Substitutions in a nanobody modelled against an antibiotic biosynthesis monooxygenase

The target is an antibiotic biosynthesis monooxygenase from an Actinomycetota bacterium.

Target sequence: MAYFVFVRFKVRPGTINSFLPELEKAAKSTRTEVGCLQYEYAIDAADENAVILFEKYVDLAAFEVHRSMDYLKSFRSAVSELFDGEPLIIRGAQ

Starting nanobody, numbered sequentially rather than by an antibody scheme: QVQLQESGGGLVQAGESLRLSCAASGGTSSIISMGWFRQAPGKEREFVASITWDDGTTYAMDFVKGRFTISRDNSKNTLYLQMNSLKPEDTAVYYCAAKVPIPGTTLPVNQLYWGQGTQVTVSS

This is the structural model for those sequences.
């Protein structure tokens, strides 16, 4: 069963250009995972300091593999101080 | 589109080795990555190892690290899994998977093609 994840990051004003390069590094690495079928982000059209991310995995196990990757730990370390509140994360199986 | 055929499974004793092969055909020029998954009786399918098709970068789960080696032969469009020091808990059906873009979309969306699986049974 495909596993879907939606994330909305909110970042502090003035930090979006520090955040996006780190997200792209994580996205490039994530797209190499055989179990990751889609990984796309965009700036929220209604809020220049918010980034929406859509993820699709072949199943829950593939998502759990993704969560364990060292490059995600590196991403969180690089961007944690840029957050304006905790990210919104919504998950569901098809 | 892409068709995958696994081979090389069988019955072996603990400590022995097996080499799995997965031949890809049909539409193979678009393969982004390939990998191995396994499913033991009564368990959910789990990821084992993968390789990015163009640069050969590999990843393997910790439970097989040092024992299993994933490799490829681009000229034959074939994926391999060398399984050494096999343990009874490695008993499973092993599936080959290939990640390929879905054509005609404006977003980069991919899909997996699956082989039929090959049985590996490791007796103590």
């Amino acid at each position: 069963m495909a596993y879907f994840v939606f994330v909305r990051f909110k970042v502090r004003p003035g930090t979006i250009n520090s955040f996006l390069p780190e997200l792209e590094k994580a996205a490039k690495s994530t797209r190499t995972e055989v179990g990751c079928l889609q990984y796309e982000y965009a700036i929220d059209a209604a809020d220049e300091n918010a980034v929406i991310l859509f993820e699709k995995y072949v199943d829950l196990a593939a998502f759990e593999v993704h969560r364990s990757m060292d490059y995600l730990k590196s991403f969180r370390s690089a961007v944690s101080e840029l957050f304006d509140g905790e990210p919104l994360i919504i998950r569901g199986a098809q | 589109q892409v068709q995958l055929q696994e081979s090389g499974g069988g019955l072996v004793q603990a400590g022995e080795s097996l080499r799995l092969s997965c031949a890809a055909s049909g539409g193979t020029s678009s393969i982004i990555s390939m990998g191995w998954f396994r499913q033991a009786p009564g368990k959910e399918r789990e990821f084992v190892a993968s390789i990015t098709w163009d640069d050969g970068t590999t990843y393997a789960m910790d439970f097989v690290k040092g024992r299993f080696t994933i490799s490829r032969d681009n000229s034959k469009n074939t994926l391999y899994l060398q399984m050494n020091s096999l343990k009874p808990e490695d008993t499973a059906v092993y599936y080959c998977a290939a990640k390929v873009p879905i054509p005609g979309t404006t977003l980069p969306v991919n899909q997996l093609y699956w082989g039929q699986g090959t049985q590996v049974t490791v007796s103590s």

Every structure and outcome here comes from computation, and none is measured in an assay.

Trial 1 makes the substitution S33Y in CDR1, and predicted affinity is lower than for the starting design, which remains the baseline. The binder's Ser33 only grazes target Thr32 and Val34. The tyrosine variant has no reliable modelled pose, so its contacts are unknown, but an aromatic ring may be too large for a spot so close to this target loop.

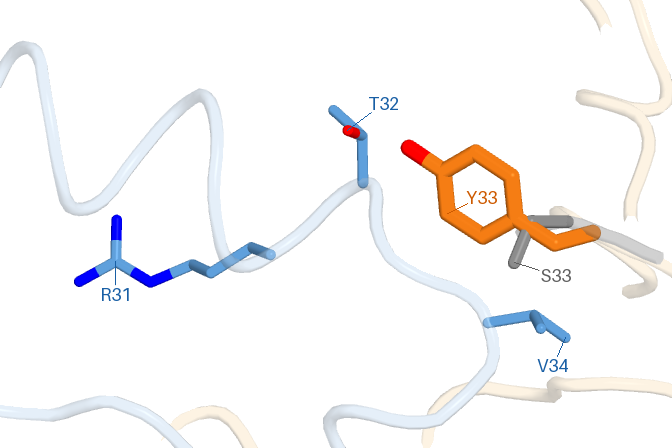
S33Y beside target Arg31, Thr32 and Val34, with the old side chain in gray, the new one in orange and target residues in blue. In every panel, a dashed line is a polar contact in that particular model; the text follows the consensus of the predictions, so the two can differ.

Trial 2, L112Y in CDR3, is disfavored by the calculation. The binder's Leu112 rests on a hydrophobic patch made of target Val34, Leu37 and Val58. The variant cannot be placed with confidence, though a plausible reading is that a longer, rigid side chain with a polar tip suits this patch less well than an aliphatic one.

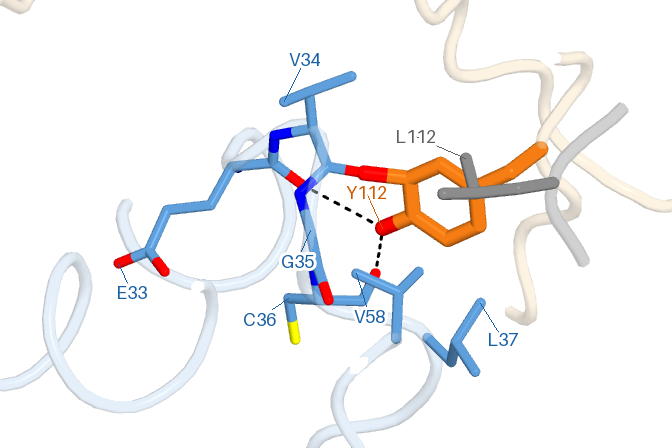
L112Y with the target stretch from Glu33 to Leu37, and Val58.

Trial 3 tests S33A, which is predicted to be neutral, so the baseline keeps its serine. Alanine removes the hydroxyl from a residue in only marginal contact with target Thr32 and Val34. The variant's pose is uncertain, but the result suggests that the hydroxyl contributes little in this design and that another small residue is tolerated.

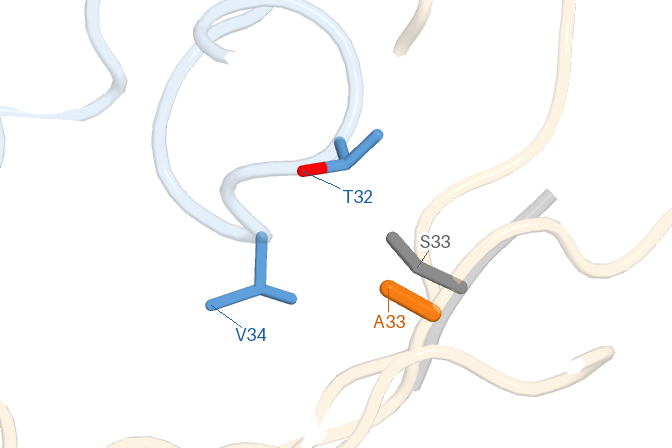
S33A next to target Thr32 and Val34.

Trial 4 combines T52V in CDR2 with P108H in CDR3, and the pair is expected to enhance affinity. The binder's Thr52 scarcely reaches target Thr32, whereas Val52, with a methyl in place of the hydroxyl, packs against it. The binder's Pro108 simply lies against target Glu40. His108 keeps that contact, adds packing with target Arg31, and hydrogen bonds to Glu40 through both its side chain and its backbone.

Proline has neither a backbone NH nor a polar side chain, so histidine offers a nearby carboxylate partners that were missing before. Either substitution could account for the gain, and both pass into the new baseline.

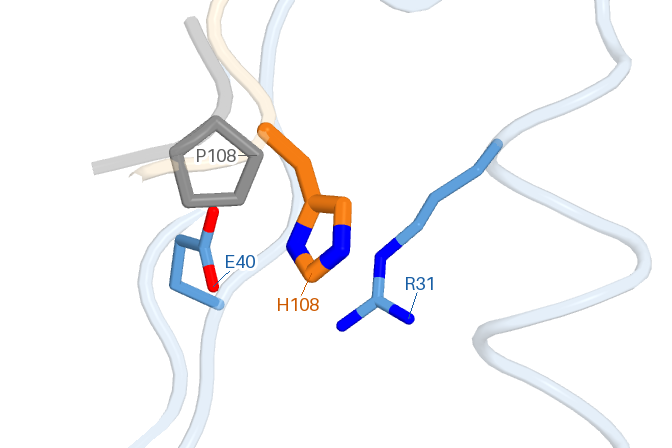
P108H with target Arg31 and Glu40.

In trial 5, S33N is predicted to be deleterious. In the current baseline, the binder's Ser33 hydrogen bonds to the backbone of target Thr32. Asparagine can also form such bonds, but its larger amide may not fit where the short hydroxyl does. No dependable pose is available to check this idea.

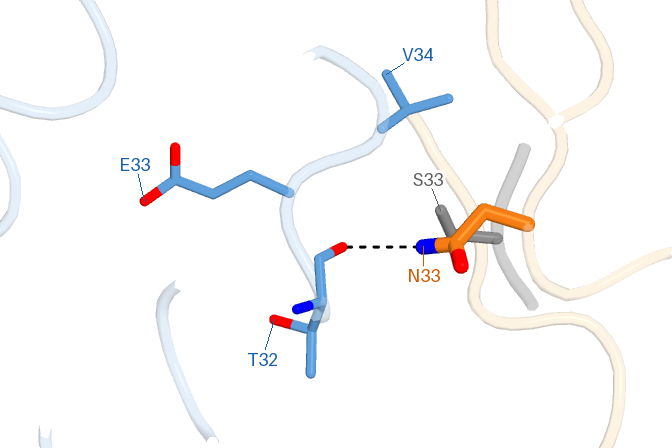
S33N alongside target Thr32, Glu33 and Val34.

Trial 6 introduces K99N in CDR3, and predicted affinity is much higher. The binder's Lys99 hydrogen bonds to the backbone of target Arg31, Glu33 and Cys36 while leaning on Val34. Asn99 keeps the Val34 packing and the bonds to Glu33 and Cys36, and trades the Arg31 bond for one to the backbone of Val34. In CDR1, Ile32 now packs against target Thr32, and Ser33 against target Val34.

A short, neutral amide can both donate and accept hydrogen bonds, which suits exposed backbone. It may also let the target loop settle closer to the binder, as the added CDR1 contacts suggest. K99N joins the baseline.

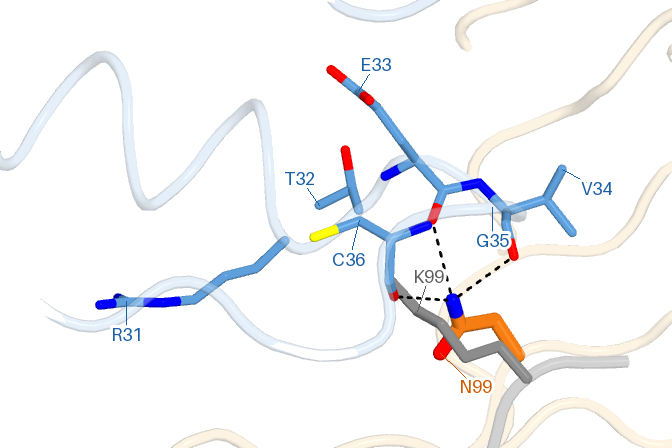
K99N with the target segment from Arg31 to Cys36.

Trial 7, I32A in CDR1, leaves predicted affinity about the same and is not carried forward. The binder's Ile32 sits against target Thr32, while Ala32 makes no consistent contact. Nearby hydrogen bonds rearrange: binder Ser33 gains one to the backbone of target Val34 as Asn99 loses its own, and binder Asn110 gains bonds to the backbone of target Arg31 and Cys36. These gains and losses may roughly cancel.

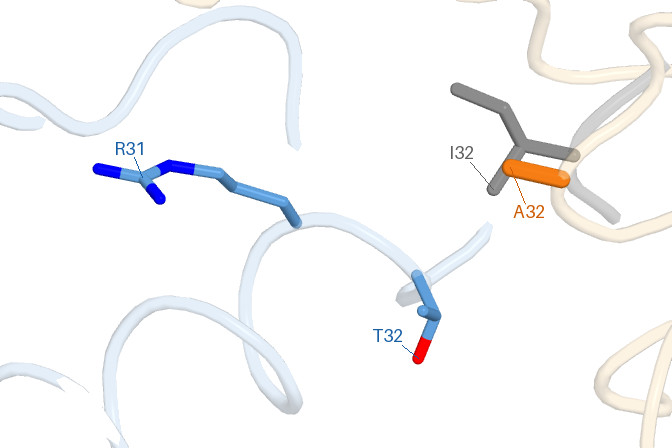
I32A near target Arg31 and Thr32.

With S50V in CDR2, trial 8 is strongly disfavored by the calculation. The binder's Ser50 contacts target Val34, which is also surrounded by binder Phe37, Phe47, Asn99 and Leu112. Valine might seem a natural partner for another valine, but the variant yields no trustworthy pose. The likely inference is that this enclosed space has no room for a branched side chain.

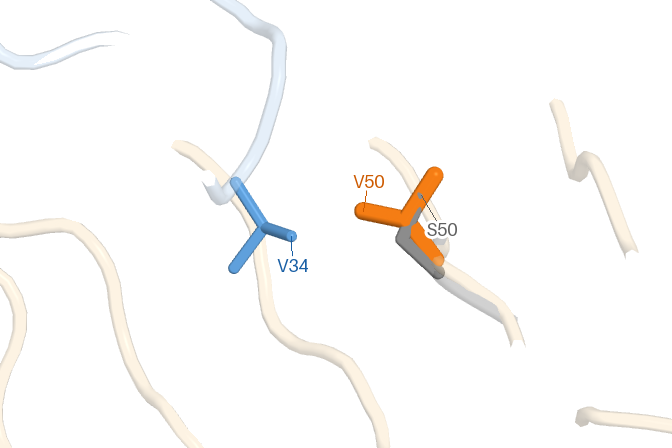
S50V beside target Val34, with the variant laid onto the baseline pose.

Trial 9 makes N110H in CDR3, a substitution predicted to be beneficial. The binder's Asn110 packs against target Leu37, and their backbones share a hydrogen bond. His110 preserves both interactions and also reaches target Arg31, while binder Ser33 gains a bond to the backbone of target Val34. The flat imidazole ring probably gives the arginine a broader surface to rest on without disturbing the backbone pairing. The baseline now includes N110H.

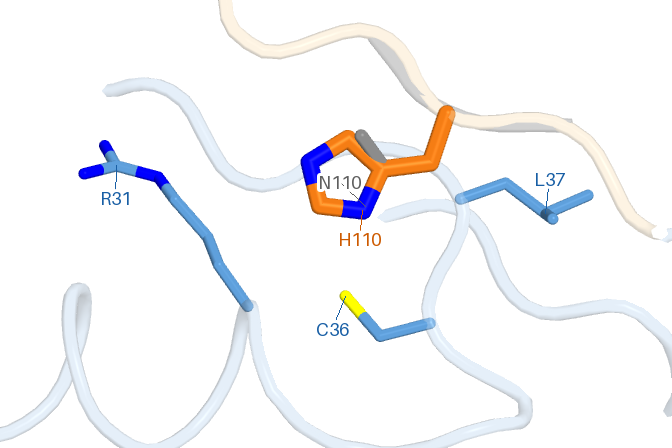
N110H with target Arg31, Cys36 and Leu37.

Trial 10 pairs S33V with N99D and is expected to reduce affinity sharply. In the baseline, binder Ser33 bonds to the backbone of target Thr32 and Val34, and binder Asn99 to that of Glu33, Val34 and Cys36. Valine has no hydroxyl, and aspartate replaces a hydrogen bond donor with a negative charge that backbone carbonyls would tend to repel. Either could disrupt the network, but the pose is unresolved and the two effects cannot be separated.

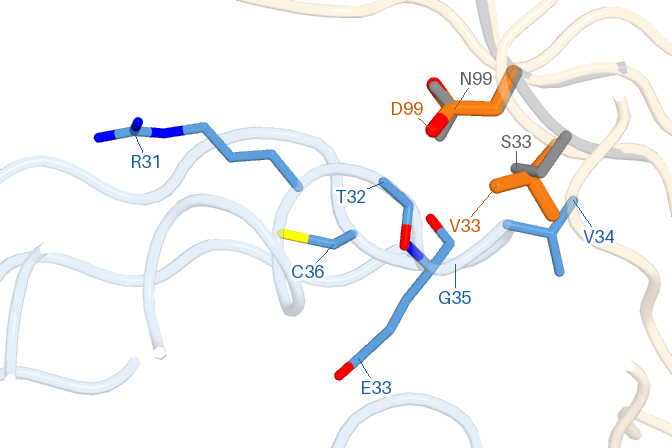
S33V and N99D overlaid on the baseline pose, with target Arg31 through Cys36.

Trial 11 returns to S33Y, now on the current baseline, and predicted affinity is much lower. The binder's Ser33, a marginal contact in trial 1, now packs against target Val34 and bonds to the loop backbone. Tyrosine again gives no reliable pose. The larger penalty may reflect how much more there is to lose, since the cost of a substitution depends on the design around it.

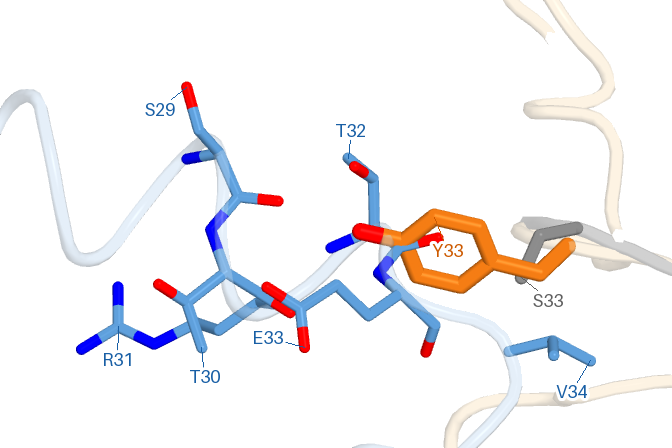
S33Y superimposed on the baseline pose, with target Ser29 through Val34.

Trial 12 brings together M34L in CDR1 and V109K in CDR3, and the calculation disfavors them. Binder residue 34 only brushes target Val34, whether it is methionine or leucine, and Lys109 lies against target Gln38 just as Val109 does. The binder's His110 even gains a hydrogen bond to the backbone of target Arg31. The contacts do not explain the loss, and neither substitution is kept.

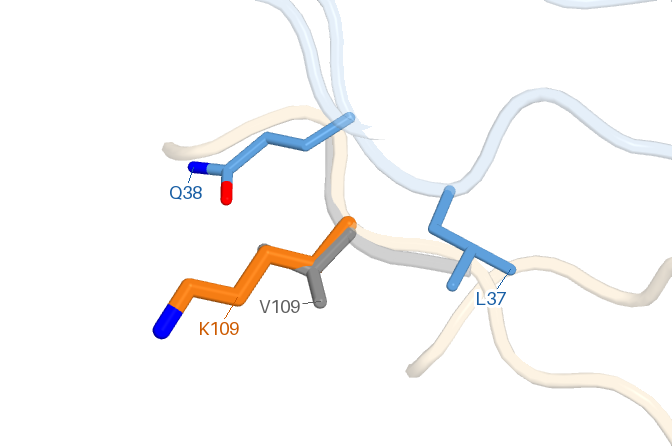
V109K next to target Leu37 and Gln38.

In trial 13, G35W in CDR1 is predicted to be strongly deleterious. The binder's Gly35 lies just within reach of target Val34. Although the variant cannot be positioned reliably, a bulky indole would probably fill space that the target loop needs. A faint contact need not mean that there is room to grow.

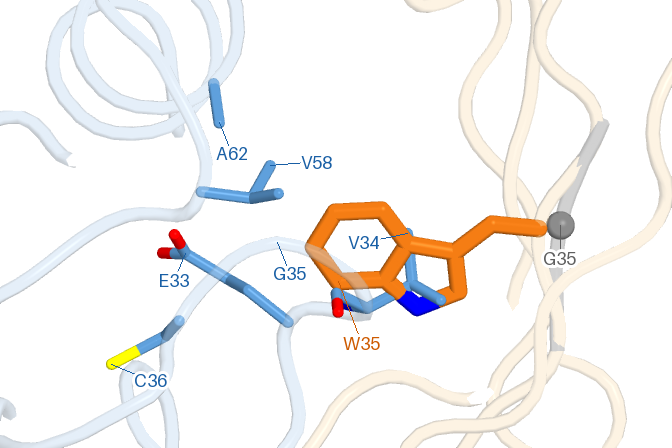
G35W laid onto the baseline pose, with target Glu33 through Cys36, Val58 and Ala62.

Trial 14 makes two CDR3 substitutions, V109Y and L112I, which together are predicted to be neutral. Binder Tyr109 keeps the contact that valine has with target Gln38. Binder Ile112 still meets target Leu37 and Val58, but touches Gly35 in place of Val34. In the framework, Arg45 gains a salt bridge with target Asp59, while Met61 loses contact with target Val65. The interface appears to shift without net benefit, and the baseline stands.

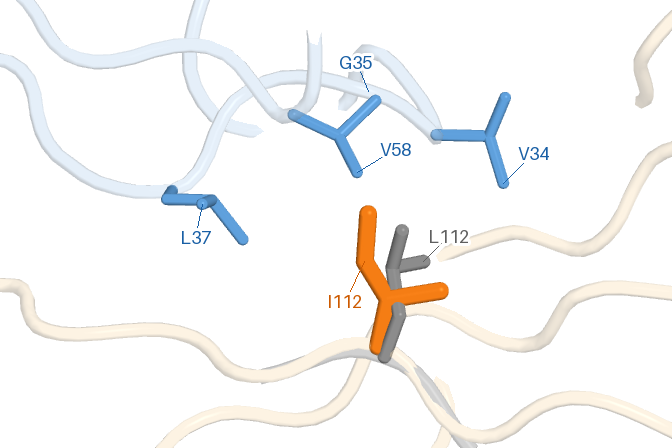
L112I among target Val34, Gly35, Leu37 and Val58.

Trial 15 restores two starting residues through N99K and H108P, and predicted affinity falls steeply. Binder Lys99 again bonds to the backbone of target Arg31 in place of Val34. Binder Pro108 retains only packing with Arg31, giving up the histidine's hydrogen bond to that residue and all contact with target Glu40. The result agrees with trials 4 and 6, although it does not show how the loss divides between the positions.

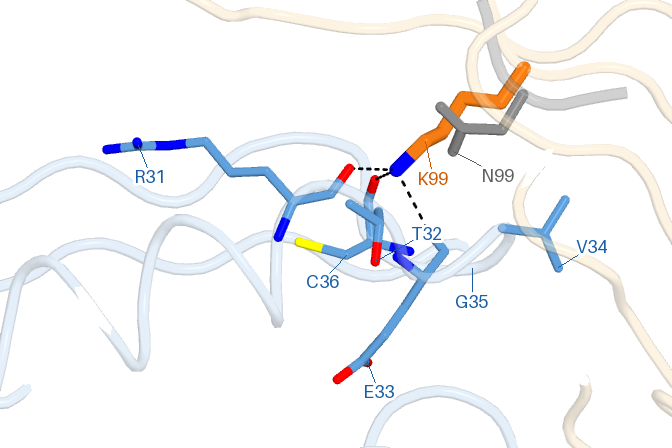
N99K with target residues Arg31 through Cys36.

Trial 16, N99L with H110S, is heavily disfavored by the calculation. Leucine is close to asparagine in size, but its side chain cannot make the bonds that binder Asn99 forms with the backbone of target Glu33, Val34 and Cys36. Serine offers much less surface than binder His110 does to target Arg31 and Leu37. Both are plausible causes, and with paired substitutions and no dependable pose, neither can be singled out.

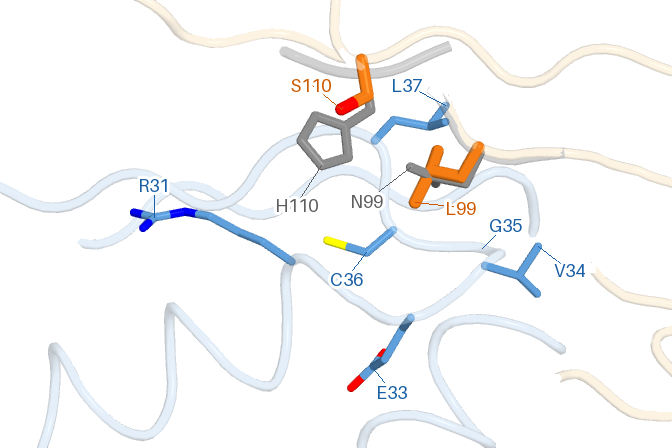
N99L and H110S placed on the baseline pose, with target Arg31 and Glu33 through Leu37.

Trial 17 tests I32T, which is expected to reduce affinity. The new threonine touches target Thr32 as the isoleucine does, but binder His110 no longer packs against target Arg31. Since alanine is tolerated here in trial 7, lost hydrophobic bulk alone is an unlikely explanation. An indirect effect on His110, which that earlier baseline lacks, may matter more. The binder keeps Ile32.

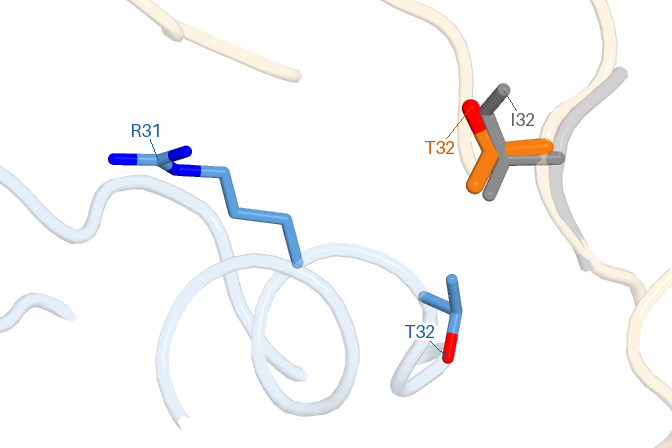
The binder's I32T beside target Arg31 and Thr32.

The best design overall is the baseline set in trial 9. It carries T52V, K99N, P108H and N110H, its interface is modelled with confidence, and its predicted affinity is much higher than that of the starting nanobody.

Final sequence: QVQLQESGGGLVQAGESLRLSCAASGGTSSIISMGWFRQAPGKEREFVASIVWDDGTTYAMDFVKGRFTISRDNSKNTLYLQMNSLKPEDTAVYYCAANVPIPGTTLHVHQLYWGQGTQVTVSS

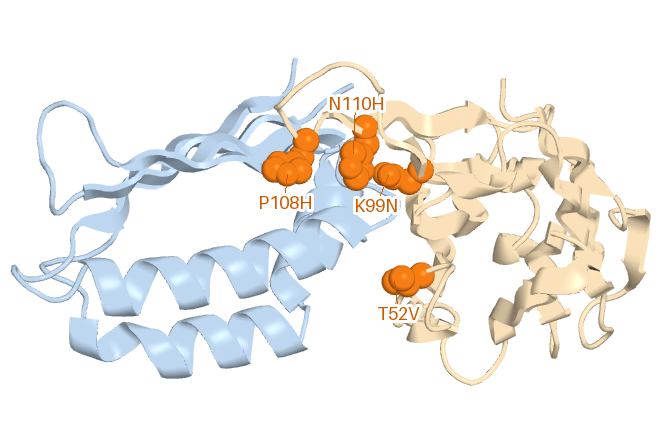
The whole final complex, with the target in pale blue, the binder in pale orange and the side chains that differ from the start as orange spheres.

Against this target, the predictions favor a binder that closely surrounds target Val34 and hydrogen bonds to the backbone on either side of it. A short, neutral amide at binder position 99 gives the largest predicted gain from a single substitution, and a small hydroxyl at position 33 complements it. Binder Phe37, Phe47, Ser50 and Leu112 complete the enclosure, with an aliphatic residue at 112 also covering target Leu37 and Val58. Binder Tyr59 and Met61, never varied here, extend the interface onto the target helix at Val65.

Along the target strand from Leu37 to Glu40, the predictions favor histidines at binder positions 108 and 110. Both rest against target Arg31, while His108 hydrogen bonds to Glu40 and His110 pairs with the backbone of Leu37. The evidence for His108 comes only from paired substitutions, and it shares its credit with Val52, which joins binder Ile32 in packing against target Thr32.

The calculation mainly disfavors added bulk around target Val34: tyrosine or asparagine at binder position 33, tryptophan at 35, valine at 50 and tyrosine at 112. Threonine at 32 and the M34L and V109K pair are also disfavored, as is every tested combination that replaces Asn99 with a charged or nonpolar residue. The predicted preference is for small residues close to the target loop, neutral hydrogen bonding partners for its backbone, and polar rings beside target Arg31 and Glu40.